Client: What are the two sequences?

Consultant: The target, a C-type lectin domain-containing protein from Bifurcata: MYCNNRPICTNNTHTHNTHTISILPAVLPSPSTPTECCPDGWIGYQRKCYYFSDSDRNWTSSQNYCASFDASLVVIDSEEEMSFLRRYKGAADHWIGLQRMNDQEPWKWINGTIFNNWFEIRGGGESAYINHEGVASSSGHREEPWICSKPVHKSERTVDN

The starting design, an 83-residue minibinder: SIMEEVAKAVLEILGMDKGVELLEFKKIGKRYIRKFKYEGKIYKLVLVPNSKEDYIEVAAFLFDAKNNDLLALLDVVVSPKKQ

Predicted starting complex, target first:
Amino acid sequence: MYCNNRPICTNNTHTHNTHTISILPAVLPSPSTPTECCPDGWIGYQRKCYYFSDSDRNWTSSQNYCASFDASLVVIDSEEEMSFLRRYKGAADHWIGLQRMNDQEPWKWINGTIFNNWFEIRGGGESAYINHEGVASSSGHREEPWICSKPVHKSERTVDN
Amino acid sequence: SIMEEVAKAVLEILGMDKGVELLEFKKIGKRYIRKFKYEGKIYKLVLVPNSKEDYIEVAAFLFDAKNNDLLALLDVVVSPKKQ
Repeated sequence: MYCNNRPICTNNTHTHNTHTISILPAVLPSPSTPTECCPDGWIGYQRKCYYFSDSDRNWTSSQNYCASFDASLVVIDSEEEMSFLRRYKGAADHWIGLQRMNDQEPWKWINGTIFNNWFEIRGGGESAYINHEGVASSSGHREEPWICSKPVHKSERTVDN
Repeated sequence: SIMEEVAKAVLEILGMDKGVELLEFKKIGKRYIRKFKYEGKIYKLVLVPNSKEDYIEVAAFLFDAKNNDLLALLDVVVSPKKQ
């Protein structure tokens, strides 16, 4: 049995009356330095806090929600982060912090960085979302769940004093 | 429920099934959450099912319940028994 990106080991099985449960070996992250907590309702991964909504909003309303918590729609920096997000979000599409002015302009992350095409974005829309296969786009008017992110502890421009 | 049985199986594989005090089990959105206490500490095990044609993949995320840090990630496959 295989999942999308790696084989599923069945050497740890637990059988129920109607189902077989097979578990791959666990990889535990080592306990890190004492963490500054993510807020209640947010989860921590690799020094970022993430919020996965239980409700649906269009792209702009989703970004406004994130901004109200000093966060943004998620900016994805690595394949490892992408893999985590795809697994935790489950089956539903989720808005991310990637947008373009029109189909002839470059994609930009909400933090202002021009997207460097390290993953494919499918479709002809202006607002990006993550699905079970990768990243796609639509007009951004559709309501769907979203992902906010912010750093666990802020890089301070004002570390003075 | 089958997600509750998955949670039990995950605890067994993690070696956290003996001396555990099971707390709340609930569904929030598409995710199932098993709260539990083990060796004086409170954890959350979050199960994220993704149905396939003939089986269910479940991603299991173990969090420290106090600070919400991810402690472990497991992949689970749930298959129906054949009749």

Client: Where do they meet?

Consultant: The binder's fifth strand pairs with the target's strand around T20 to L24, with the binder's helix alongside. Its sheet covers the target's helical residues F84, R87 and Y88, and a loop reaches target G44 and Y45. All structures and binding effects here are computed estimates, untested by experiment. Each round makes substitutions in the reference, the best binder so far.

Client: What happens with F25Y and L73A together?

Consultant: Binder F25 has no steady contact with the target, while L73, in the fifth strand, rests against target R87. Predicted affinity is about unchanged, so the starting design remains the reference. Y25 makes no steady contact either, and A73 only grazes target A26, L28, P29 and R87. The leucine's packing seems dispensable, at least in this pairing.

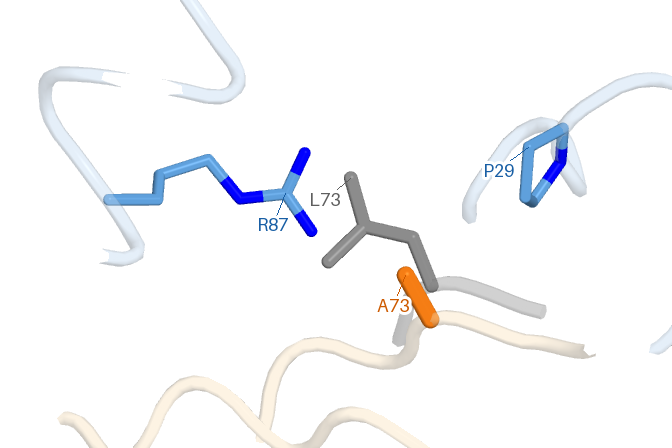
L73A beside target P29 and R87, with the old side chain gray, the new one orange and target residues blue. Throughout, dashed lines are the polar contacts of just the one model drawn; the discussion ignores those that don't recur across predictions.

Client: And D69F?

Consultant: D69 sits in the binder's loop, just brushing target S32 and G44. The modelled interaction gets stronger, and this becomes the reference. F69 packs against target L28, S30, Y45 and F84, with backbone hydrogen bonds to S30 and G44. The loop's pairing with G44 also shifts from binder N68 to N67. Probably the ring fills a largely hydrophobic patch that a charged aspartate cannot use.

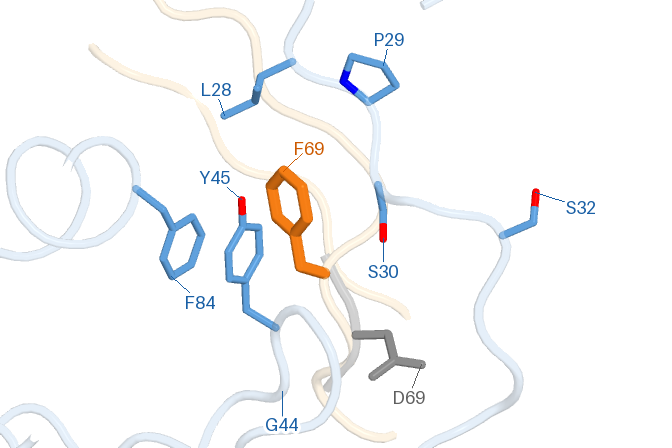
D69F among target L28, P29, S30, S32, G44, Y45 and F84.

Client: What does V46L do?

Consultant: V46, in the binder's third strand, lies against target Y88. The variant is far less likely to bind, by the model, and is dropped. No reliable bound arrangement emerges, so there are no new contacts to interpret. Leucine reaches farther than valine and favors strands less, so it may crowd Y88 or disturb the sheet.

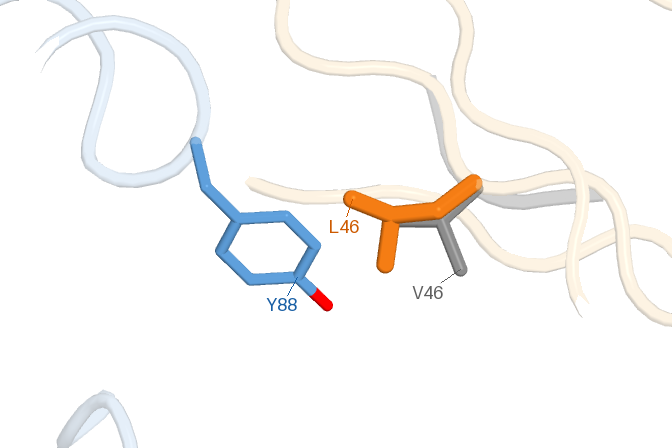
V46L next to target Y88.

Client: How about I2L with N50V?

Consultant: Binder I2, at the start of the helix, touches target H16 and H19, and N50, in the third strand, hardly reaches target A91. Predicted affinity increases, and both substitutions enter the reference. L2 keeps the same partners, V50 settles onto target G90 and A91, and binder V78 picks up target I21. Valine plausibly suits that small nonpolar surface, while leucine is comfortable in a helix, but neither can be credited separately.

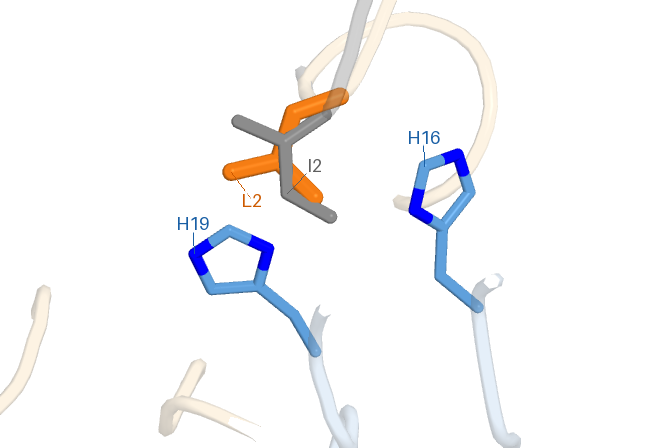
I2L with target H16 and H19.

Client: What comes of V76F?

Consultant: V76, in the binder's fifth strand, contacts target I23. The modelled interaction gets weaker, so valine stays. F76 reaches both I21 and I23 on the target, but binder I13 loses target N11, and F69 loses its packing and hydrogen bond with target S30. The bulky ring may nudge the binder out of its best fit, costing more than the local contact adds.

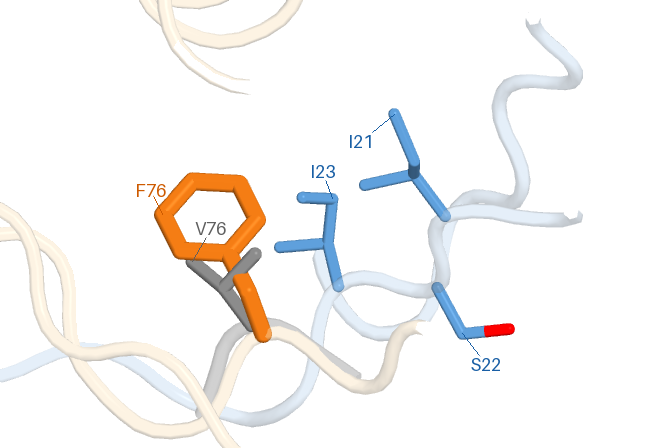
V76F alongside target I21, S22 and I23.

Client: And the pair I13Y and K81H?

Consultant: Binder I13, in the helix, touches target N11 and I23 and has a backbone hydrogen bond to C9. Binder K81 lies along target T15 and N17 to H19, bonding to the backbone of N17 and T18. Predicted affinity holds about steady, and the reference stands. Y13 retains only I23. H81 keeps those backbone bonds and adds bonds to target H19 and T20, but no longer packs against T15 or N17. Gains and losses may cancel.

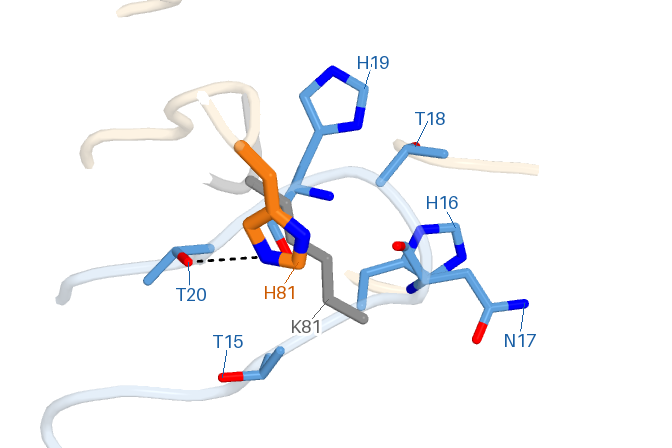
K81H near target T15, H16, N17, T18, H19 and T20.

Client: What about V48I?

Consultant: V48 is another third-strand binder residue resting on target Y88. By the model, the variant is less likely to bind, and it is set aside. I48 still touches Y88, and binder E12 gains target H14. However, binder V50 loses target G90, A59 loses R87, and I13 loses N11. Even one extra methyl group may hold the sheet away from the target's helix.

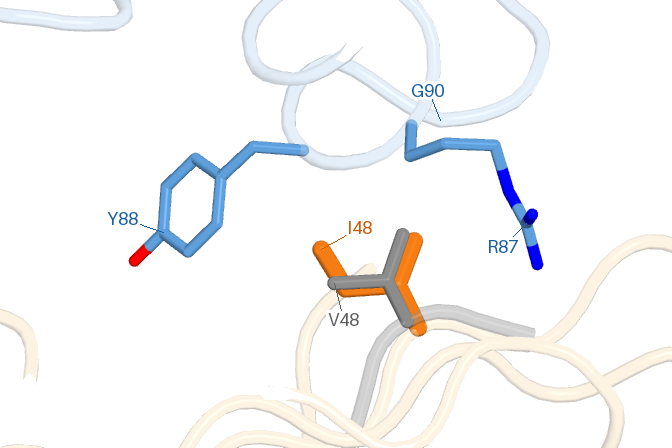
V48I with target R87, Y88 and G90.

Client: How does F61Y fare?

Consultant: F61, in the binder's fourth strand, nestles among target F84, R87 and Y88. Predicted affinity decreases, and the reference keeps phenylalanine. Y61 holds the same partners and adds a hydrogen bond to the Y88 backbone. Yet binder F69 loses target L28, and binder L74 loses a backbone bond to target A26. Accommodating the hydroxyl may shift the binder, and a buried hydrogen bond does not always repay the cost of shedding water.

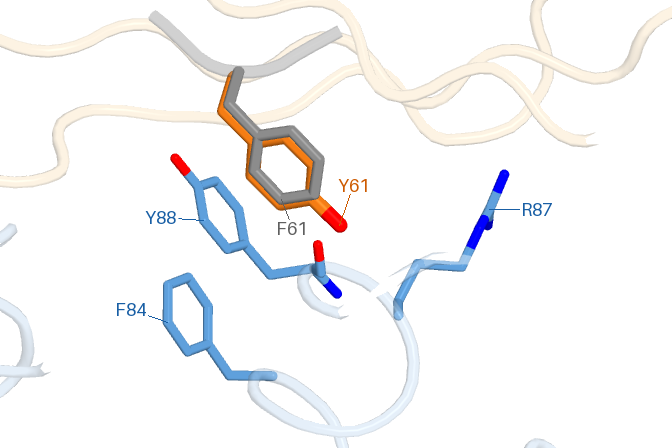
F61Y amid target F84, R87 and Y88.

Client: What is the effect of S79K?

Consultant: Binder S79, in the fifth strand, forms a backbone hydrogen bond with target T20. The modelled interaction is about as strong as before, so the reference is unchanged. K79 makes the same bond, though binder I13 loses target N11. Since the pairing uses main-chain atoms, the side chain probably matters little.

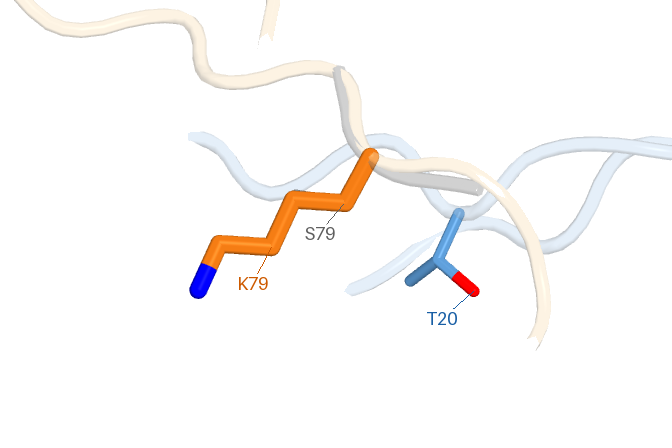
S79K opposite target T20.

Client: And E57K combined with F61I?

Consultant: Both lie in the binder's fourth strand, where E57 skims target R87 and F61 contacts F84, R87 and Y88. The modelled interaction gets weaker, and neither is kept. K57 has no steady contact, and I61 touches only Y88, although binder F63 picks up F84. Isoleucine may underfill the space, and lysine brings positive charge near an arginine. Either could be responsible, though the tyrosine result also suggests that phenylalanine fits position 61 closely.

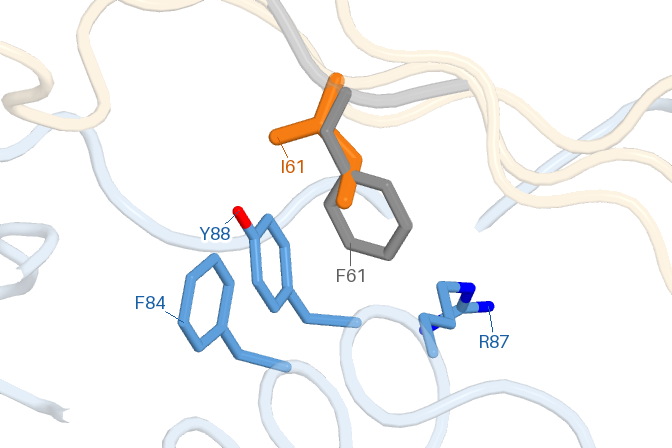
F61I with target F84, R87 and Y88.

Client: What do Y43H and V77L do together?

Consultant: Binder Y43, in the third strand, has no lasting target contact, and V77, in the fifth, pairs with the backbone of target S22. The variant is about as likely to bind, by the model, and does not replace the reference. H43 also lacks steady contact. L77 keeps the pairing and adds packing on target L24, while binder I13 and A59 lose target N11 and R87, respectively. The added packing apparently brings little net benefit.

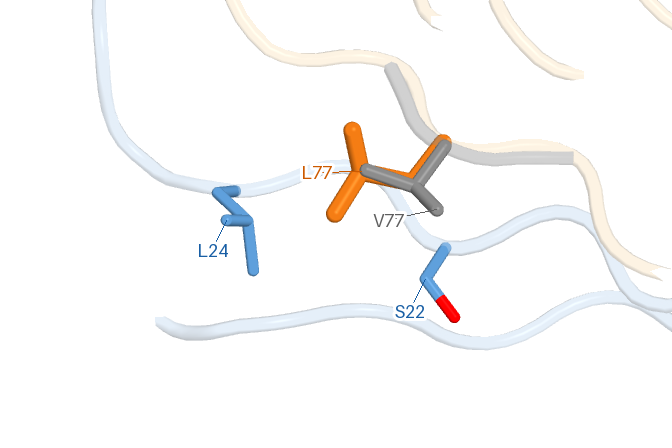
V77L beside target S22 and L24.

Client: How about I13K with R31V?

Consultant: Binder I13 meets target C9, N11 and I23. R31, in the binder's second strand, lies against target F52 and Y88 and hydrogen-bonds to the Y88 backbone. Predicted affinity decreases sharply, and the pair is discarded. The model finds no convincing complex. Lysine could put charge against hydrophobic I23, and valine lacks arginine's reach and hydrogen-bonding side chain. Position 13 accepts tyrosine in an earlier pair, but that cannot tell us which substitution does the damage here.

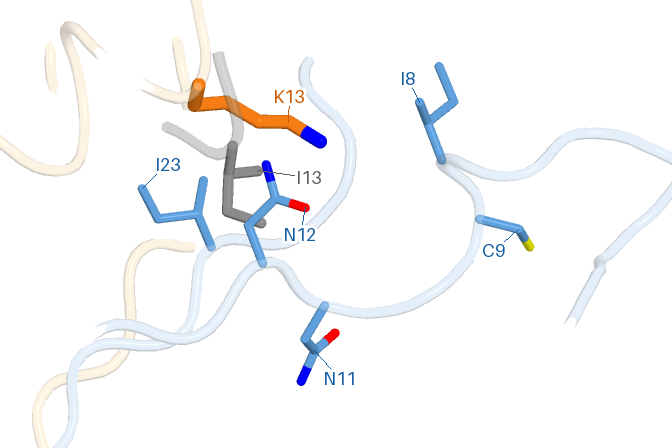
I13K near target I8, C9, N11, N12 and I23.

Client: What happens with N67T?

Consultant: N67, in the binder's loop, touches target I43 and hydrogen-bonds to the backbone of W42 and G44. By the model, the variant is more likely to bind, and it becomes the reference. The binder shifts, and T67 packs against target C37 and pairs with the C38 backbone. Binder N68 now bonds to target C38, D40 and G44, while a few contacts elsewhere go, including binder R31 with target F52. The benefit probably comes from the whole loop finding a better seat.

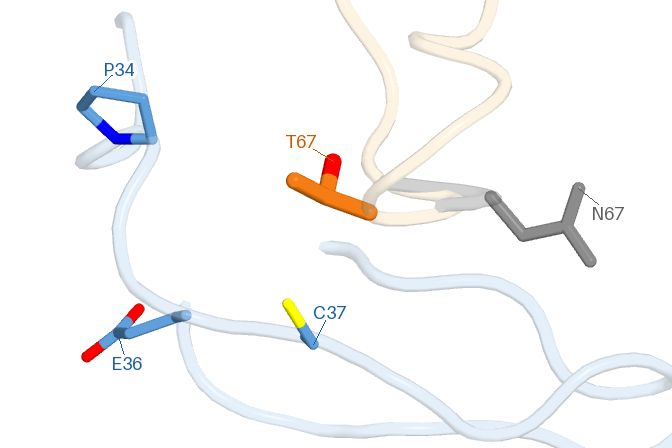
N67T with target P34, E36 and C37, with the old binder laid onto the new pose.

Client: And A9L?

Consultant: A9, in the binder's helix, touches target H14. Predicted affinity hardly moves, so the reference keeps alanine. L9 contacts target I8 and I21 instead, while binder L74 and V76 lose target I23. The larger side chain seems to trade one set of hydrophobic contacts for another.

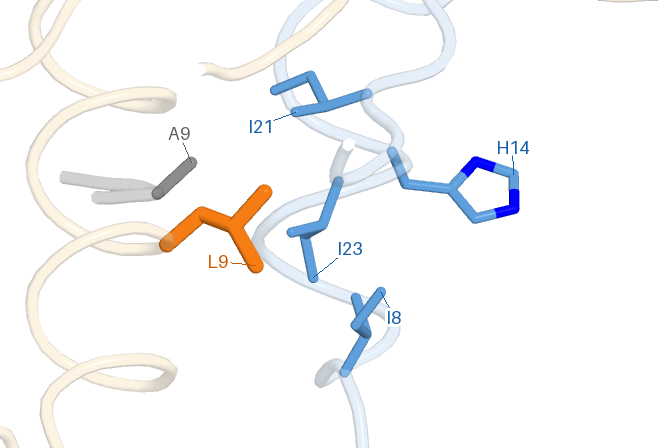
A9L among target I8, H14, I21 and I23.

Client: What about A9V together with D75A?

Consultant: Binder A9 rests on target H14. D75, in the binder's fifth strand, packs and backbone-pairs with target L24 and forms a salt bridge with target R87. The modelled interaction stays about the same, and neither substitution is carried forward. V9 touches target H14 and I21, and A75 keeps both interactions with L24 but loses the salt bridge. That bridge may contribute little, or new packing may compensate for it.

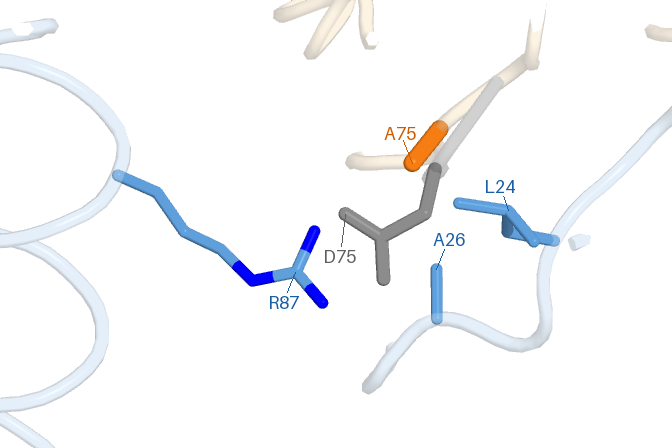
D75A with target L24, A26 and R87.

Client: Which design is best overall?

Consultant: The one carrying I2L, N50V, N67T and D69F, whose predicted affinity is far higher than the starting design's and whose interface is confidently modelled: SLMEEVAKAVLEILGMDKGVELLEFKKIGKRYIRKFKYEGKIYKLVLVPVSKEDYIEVAAFLFDAKTNFLLALLDVVVSPKKQ

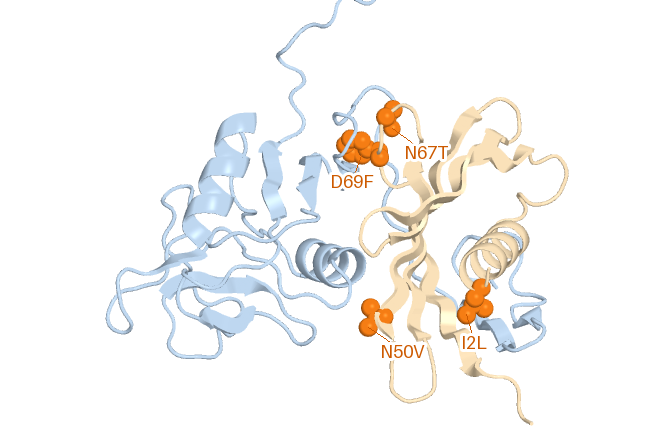
The final complex, with the target pale blue, the binder pale orange and the side chains that differ from the start as orange spheres.

Client: So what does this target want from a binder?

Consultant: The predictions favor a closely fitted hydrophobic face over target F84, R87 and Y88, with valines at binder 46 and 48 and phenylalanine at 61. They favor an aromatic ring at binder 69, which ends up against target S32, E36 to C38, G44, Y45 and V152, and threonine at 67, with the loop hydrogen-bonded to target C38, D40 and G44. Leucine at binder 2 and valine at 50 are favored as a pair.

Binder 75, 77 and 79 pair with the target's strand through their backbones and appear tolerant of side-chain changes, as does helix position 9. The predictions argue against extra bulk at binder 46, 48 and 76, against a hydroxyl on the ring at 61, and against the pairs E57K with F61I and I13K with R31V. Retaining I13 against target I23 and R31 against target Y88 is the cautious choice.